Shaping a nanobody against a Pontibacter STAS/SEC14 domain-containing protein

The starting design was a nanobody seated against a mostly helical surface of its target, a STAS/SEC14 domain-containing protein from Pontibacter. All structures and outcomes described here were computed, and none was verified by measurement.

Target sequence: MSDHNLKFKEIKQNKFLTMSFAKQQKLLWNEWRGSILSEQLRENIFFACEFILANDVECMLADYVKMHAPSLSDQVWIATHSAELLQHRKLVRVANLLAQDVFQQKAIETIHEKASTVPLPCETREFLSMQEAMEWLLKEK

Starting nanobody: QLQLVESGGGLVQAGGSMRLSCAASRNVDIGAWGWHRQAPGKQRELVAKIFYDEIDYADSVKGRFTISRDNTKNTVYLQMNSLKVEDTAVYYCAALSSKTLRFYWGQGTQVTVSS

Folding the sequences together gives this model.
Amino acid sequence: MSDHNLKFKEIKQNKFLTMSFAKQQKLLWNEWRGSILSEQLRENIFFACEFILANDVECMLADYVKMHAPSLSDQVWIATHSAELLQHRKLVRVANLLAQDVFQQKAIETIHEKASTVPLPCETREFLSMQEAMEWLLKEK
Amino acid sequence: QLQLVESGGGLVQAGGSMRLSCAASRNVDIGAWGWHRQAPGKQRELVAKIFYDEIDYADSVKGRFTISRDNTKNTVYLQMNSLKVEDTAVYYCAALSSKTLRFYWGQGTQVTVSS
Repeated sequence: MSDHNLKFKEIKQNKFLTMSFAKQQKLLWNEWRGSILSEQLRENIFFACEFILANDVECMLADYVKMHAPSLSDQVWIATHSAELLQHRKLVRVANLLAQDVFQQKAIETIHEKASTVPLPCETREFLSMQEAMEWLLKEK
Repeated sequence: QLQLVESGGGLVQAGGSMRLSCAASRNVDIGAWGWHRQAPGKQRELVAKIFYDEIDYADSVKGRFTISRDNTKNTVYLQMNSLKVEDTAVYYCAALSSKTLRFYWGQGTQVTVSS
């Protein structure tokens, strides 16, 4: 079992996203929030991908608990670009932490369905519990 | 398209110093710079990287090498001090474009440390 003494350093914080990184575990926590405008969403996704590539991120917690479902056009954009943007490097696990919100859950499902045509070198799972998500992310790789 | 040109390599005596430079061919937003090296018969390894204000070094060079950049010149530097024979390698500059998320590599510059 991996060390659970996580030391997160804040990488970026704005209205829509807090990014924190536990360097020893190579774990990135992206906490999304609110109703994100298309331009802001795309800029934040690009920066997150840039960080993943530049810092050899191995595990990511994509925390959507406080995020409202994006627009349909943004769902399509995420699906067609996220797999391509994340094909590289050492990312092995992504945990999607979801709210108890049917519209958010459907949006995430749609994104995954449209993105599934591009193979990723990582395993992705959905969780409703932060504790379960972290336990899975920190398992021996 | 982005091109990277390394300069500053050559022959140096053990214990000496050398500074490598890598310039990008045009003014683009670069989110990360790296120096890698490849000794004969070895795999290419990361030496140093800089991501905005975060800098990391390979353990083998900590305290001896310093990465820095000049954004006004789209240039990254590697200052190498207390050079050892095992630092002999071809040194490659790498850059990650913050606009396209593509990696770019230089042609390499030879560094030879003689004892």

Numbering is sequential along each chain, not by an antibody scheme. In the binder's CDR2, F51 lay against target F47, E50, F51 and A54, while Y52 met target F47 and hydrogen-bonded to E50. Binder K49 hydrogen-bonded to the backbone of target A54, and binder E54 and D56 formed salt bridges with target K9 and K23, respectively. From CDR3, L96, L101 and F103 covered neighbouring, largely hydrophobic surface. Each step mutated the incumbent, the best binder so far.

1. The first step combined A to S at position 32, in CDR1, with L to V at position 101. A32 had grazed target A54, while L101 had rested on target F46, C49, E50 and L85. With these mutations, recognition was predicted to deteriorate, and no reliable pose emerged. Valine may have been too short for that patch, though serine could also have contributed.

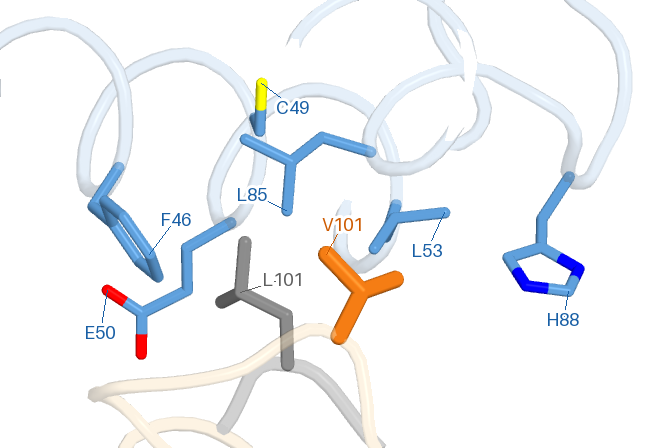
L101V overlaid on the earlier pose, with the old side chain gray, the new one orange and target residues, including F46, C49 and L85, blue. Dashes in these pictures mark polar contacts in a single prediction; the text goes by what most predictions agree on, which may be fewer bonds.

2. Next came G to R at position 31 and S to D at position 98, where both old residues had brushed target E50. Binding was predicted to be poorer, and the variant's placement was uncertain. Aspartate might have repelled the glutamate, or arginine might have been too bulky.

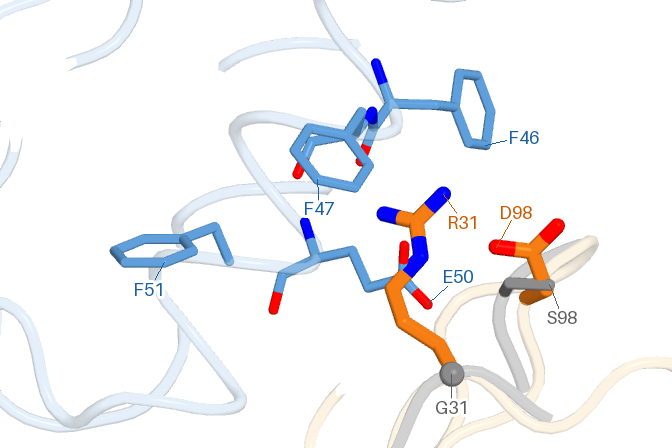
G31R and S98D overlaid on the earlier pose, with target F46, F47, E50 and F51.

3. G to Y at position 31 and A to L at position 32 enlarged two residues that had skimmed target E50 and A54, respectively. Computed affinity decreased relative to the incumbent. No dependable pose was found, but CDR1 plausibly lacked room for so much bulk.

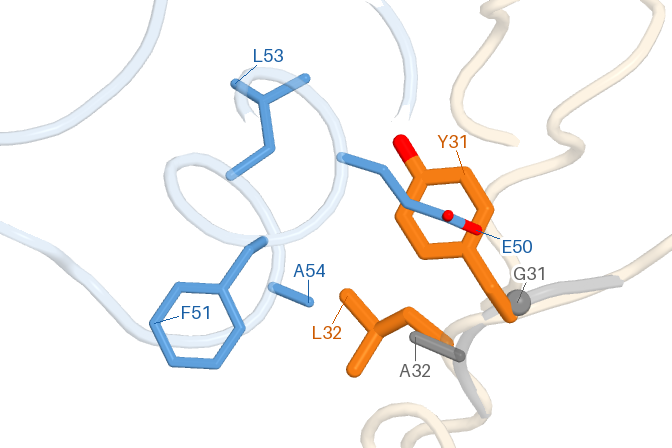
G31Y and A32L overlaid on the earlier pose, with target E50, F51, L53 and A54.

4. A to I at position 32 accompanied F to D at position 103. The alanine had bordered target A54, and the phenylalanine had leaned on target L53. Predicted recognition deteriorated, with no settled pose. A carboxylate is a poor partner for leucine, which may explain part of the loss.

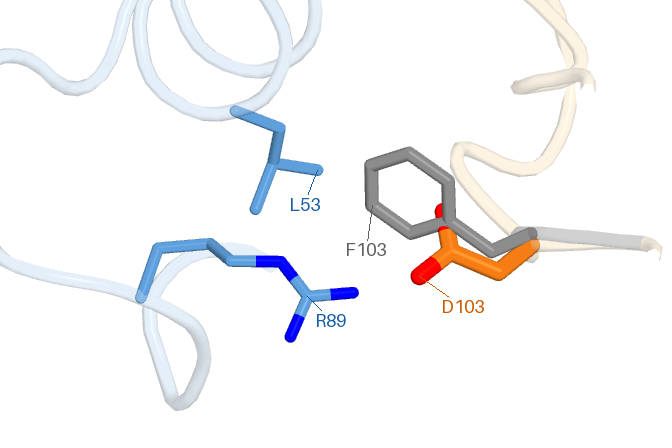
F103D overlaid on the earlier pose, with target L53 and R89.

5. G to A at position 31, at the edge of target E50, was paired with F to W at position 103, against target L53. Binding was expected to be far better, and this variant became the incumbent. A31 now pressed against target E50, while W103 covered target L53 and A54 and hydrogen-bonded to the L53 backbone. Tryptophan offers a broader ring and an NH donor, and alanine adds a compact methyl group, so either or both could have helped.

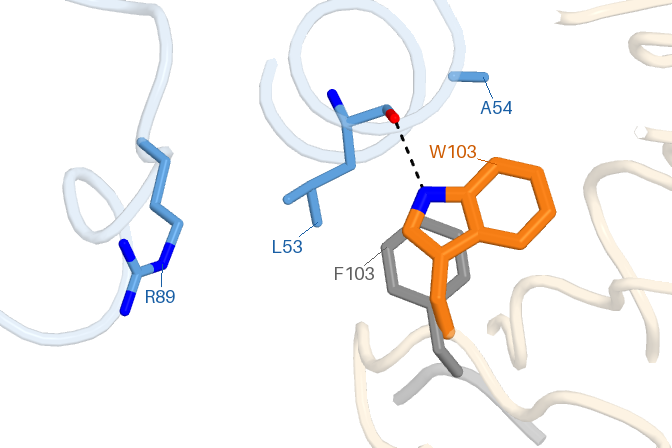
F103W with target L53, A54 and R89.

6. F to I at position 51 replaced the binder ring lying across target F47, E50, F51 and A54. Modelled affinity fell sharply, and the binder could not be placed reliably. Isoleucine is also hydrophobic, so the target's two phenylalanines probably favored a flat aromatic partner.

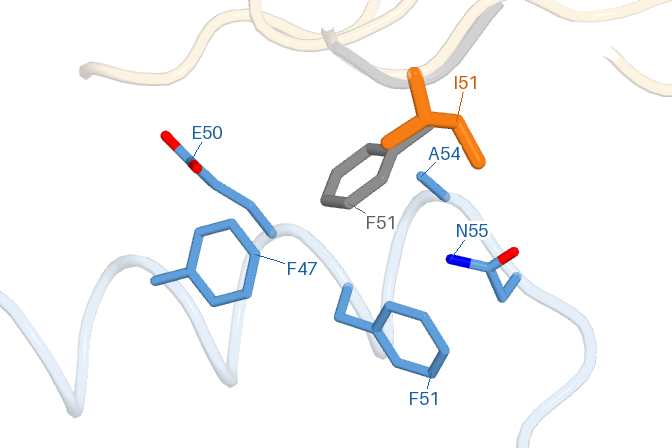
Binder F51I overlaid on the earlier pose, with target F47, E50, F51 and A54.

7. F to T at position 51 took the same ring away from the same patch. Recognition was predicted to deteriorate greatly, and the pose was again uncertain. Small, polar threonine presumably could not cover the aromatic surface.

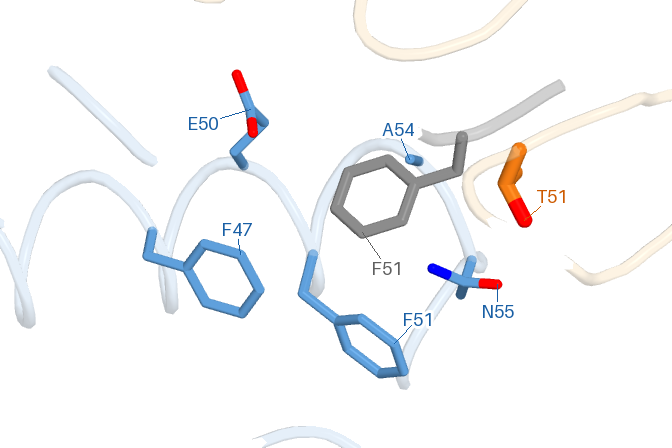
Binder F51T with target F47, E50, F51 and A54.

8. K to F at position 49 replaced a lysine that, in the incumbent, hydrogen-bonded to target N55 and the backbone of target A54. Predicted binding was far poorer. The binder adopted a different pose, with F49 against target L72, S73 and V76. Losing the hydrogen-bond donor may have destabilized the original arrangement, and the new hydrophobic contacts apparently did not compensate.

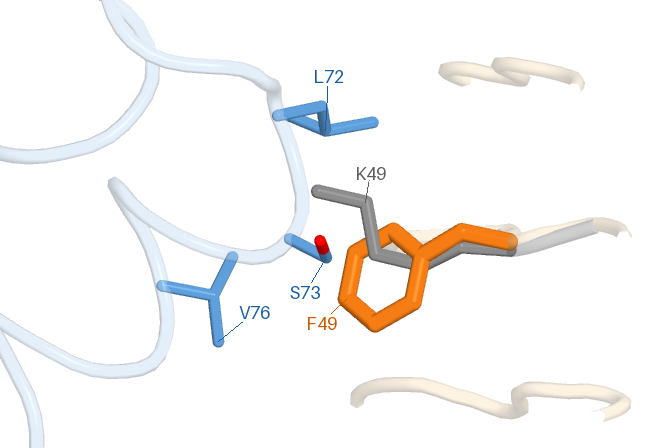
K49F with target L72, S73 and V76, the old binder overlaid on the new pose.

9. L to W at position 101 enlarged a residue that by now sat against target F46 and L53. Computed affinity dropped far below the incumbent's, without a trustworthy pose. The rigid indole was probably too large for this site.

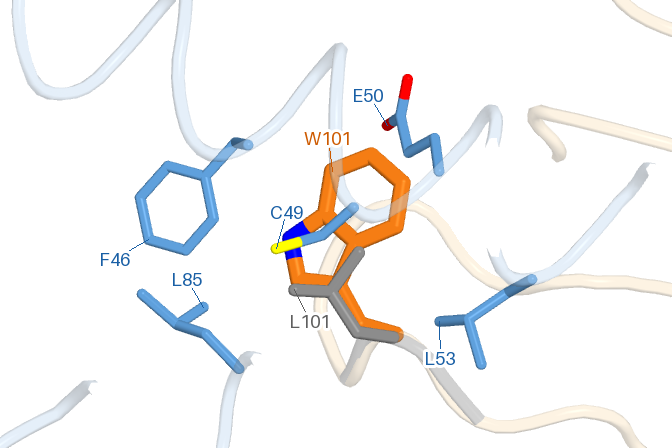
L101W overlaid on the earlier pose, with target F46, C49, L53 and L85.

10. A to G at position 31 removed the methyl on target E50, and L to I at position 96 reshaped a side chain touching target E50, L53 and A54. Recognition was expected to deteriorate. G31 only grazed target E50, I96 kept target L53 and A54 but lost E50, and binder W103 lost its packing against target A54. Looser packing was the likely cause, though neither mutation was isolated.

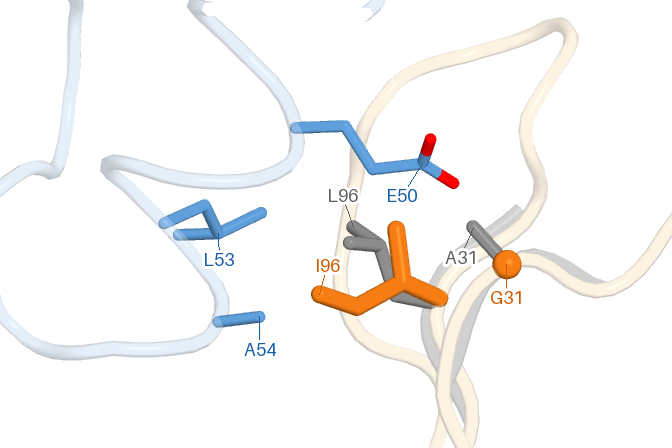
L96I and A31G with target E50, L53 and A54.

11. I to P at position 55 came with L to M at position 101. I55 had made no lasting target contact, whereas L101 had touched target F46 and L53. Binding was predicted to be better, and both mutations were carried forward. M101 kept those contacts and added target E50, while P55 stayed off the interface. Flexible methionine may have fitted the surface more closely, or proline may have steadied CDR2.

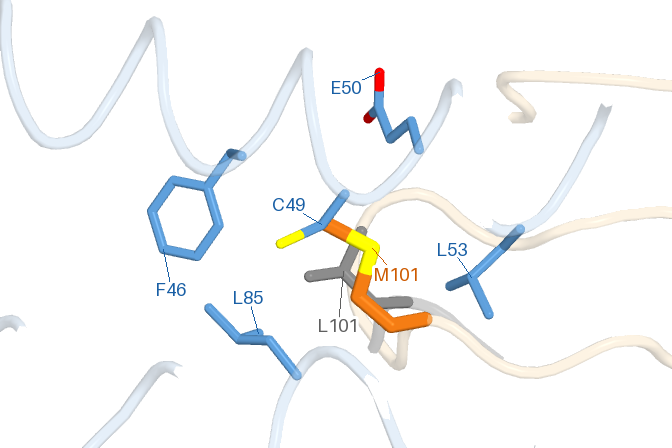
L101M with target F46, C49, E50, L53 and L85.

12. This step made A to F at position 32 and K to N at position 49. In the new incumbent, both residues lightly touched target A54, and K49 also brushed target N55. Modelled affinity decreased steeply, leaving no clear pose. Phenylalanine could have crowded the helix, or asparagine could have lacked lysine's reach.

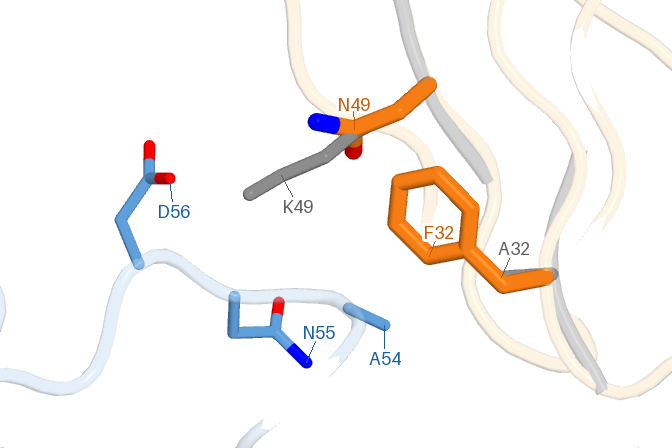
K49N and A32F overlaid on the earlier pose, with target A54, N55 and D56.

13. E to R at position 54 reversed the charge paired with target K9, and R to W at position 102 replaced a residue skimming target H88. Predicted recognition deteriorated severely, and the placement was unresolved. Repulsion between arginine and the target lysine was plausible, but the tryptophan's effect could not be separated.

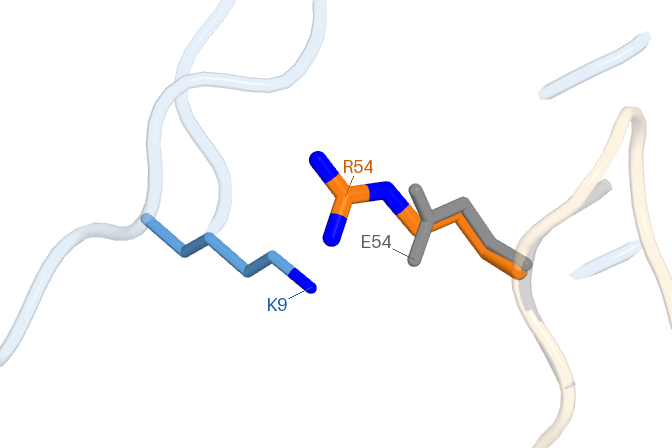
E54R overlaid on the earlier pose, with target K9.

14. M to W at position 101 was combined with W to Y at position 103. M101 had contacted target F46, E50 and L53, and W103 had met target A54 and hydrogen-bonded to the L53 backbone. Binding was expected to be much poorer, with no convincing pose. Tryptophan at 101 had already fared badly alone, so tyrosine's share remained unknown.

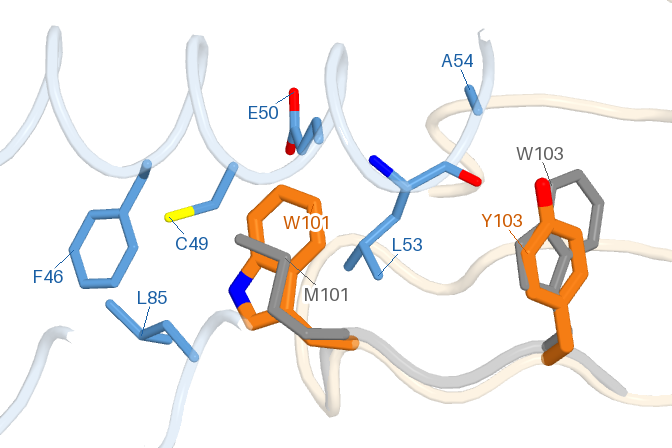
M101W and W103Y overlaid on the earlier pose, with target F46, E50, L53 and A54.

15. A to G at position 32 and R to K at position 102 altered residues in marginal contact with target A54 and H88, respectively. Computed affinity fell far below the incumbent's, and no reliable pose emerged. Such faint contacts did not explain so large a loss.

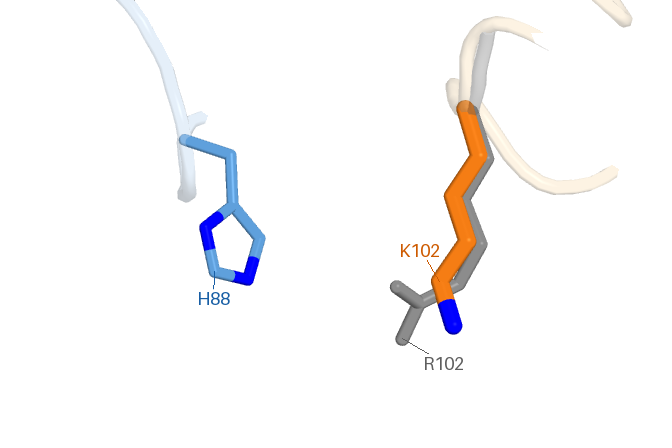
R102K overlaid on the earlier pose, with target H88.

16. F to W at position 51 widened the binder ring resting on target F47, E50, F51 and A54. Recognition was predicted to deteriorate greatly, and the pose was in doubt. Aromatic character alone seemed insufficient, suggesting that the site also selected for phenylalanine's size and shape.

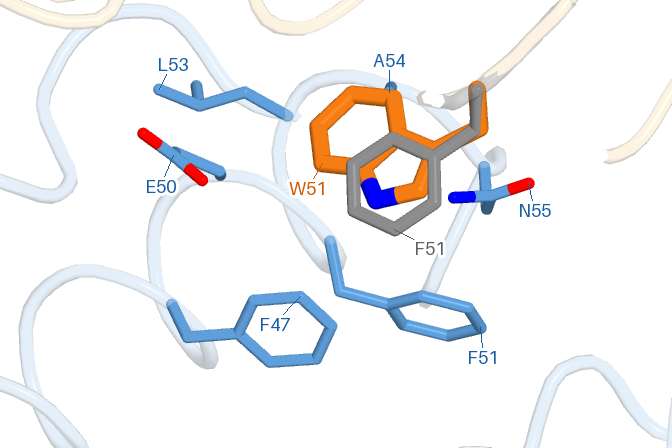
Binder F51W overlaid on the earlier pose, with target F47, E50, F51 and A54.

17. F to L at position 51, on that same patch, was joined by D to Q at position 56, the salt-bridge partner of target K23. Predicted binding was far poorer, with no secure placement. Losing the ring probably hurt, as before, and losing the charge may have added to it.

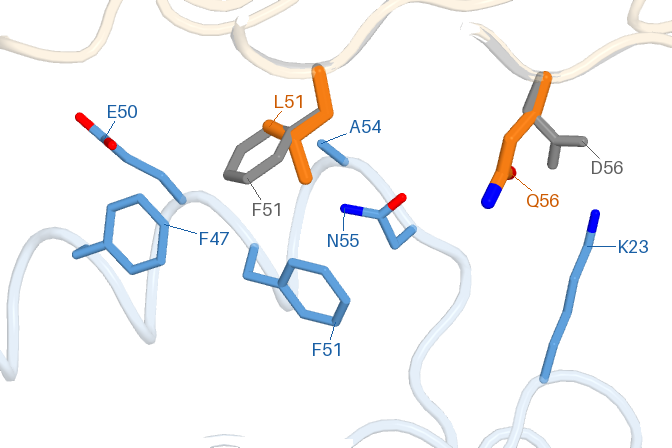
Binder F51L and D56Q overlaid on the earlier pose, with target K23, F47 and F51.

18. D to K at position 29 reversed the charge of a CDR1 residue that had no persistent target contact. Modelled affinity increased, and the variant became the incumbent. K29 only brushed target E50, so the gain may have reflected more favorable electrostatics near that glutamate.

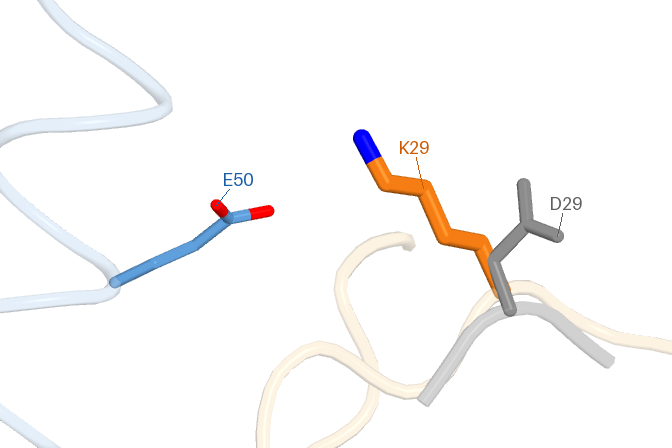
D29K with target E50.

The best design overall came from step 18 and was predicted to bind far better than the start, in a confidently modelled pose. It retained the new residues K29, A31, P55, M101 and W103.

Final nanobody: QLQLVESGGGLVQAGGSMRLSCAASRNVKIAAWGWHRQAPGKQRELVAKIFYDEPDYADSVKGRFTISRDNTKNTVYLQMNSLKVEDTAVYYCAALSSKTMRWYWGQGTQVTVSS

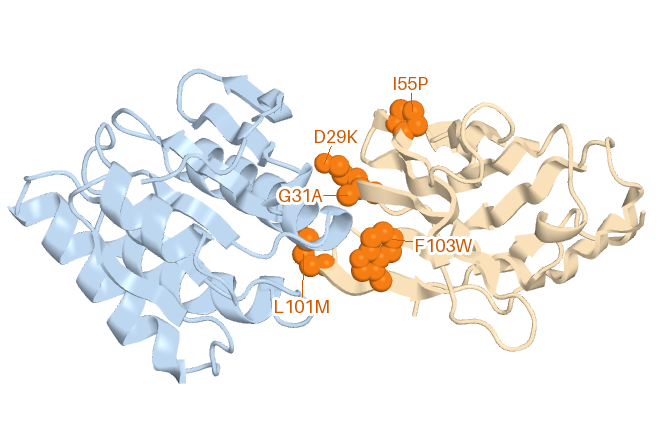
The final complex, with the target pale blue, the binder pale orange and side chains that differ from the start as orange spheres.

The predictions favored a binder fitted closely to the target helix from F46 to N55. Binder position 51 called for phenylalanine, which outperformed every replacement tried. In CDR3, the favored combination was leucine at 96, flexible methionine at 101 over target F46, C49, E50, L53 and L85, and tryptophan at 103 donating a hydrogen bond to the target L53 backbone.

Around target E50, the favored binder had a small alanine at 31, hydrogen bonds from Y52 and S98, and a nearby positive charge at 29. It also kept K49 bonded to target N55 and D56 paired with target K23. The predictions argued against replacing binder F51, or placing phenylalanine at 49 or tryptophan at 101. More tentatively, since these came only in pairs, they disfavored bulk at 31, acidic residues at 98 or 103, arginine at 54, and replacing binder A32 or R102.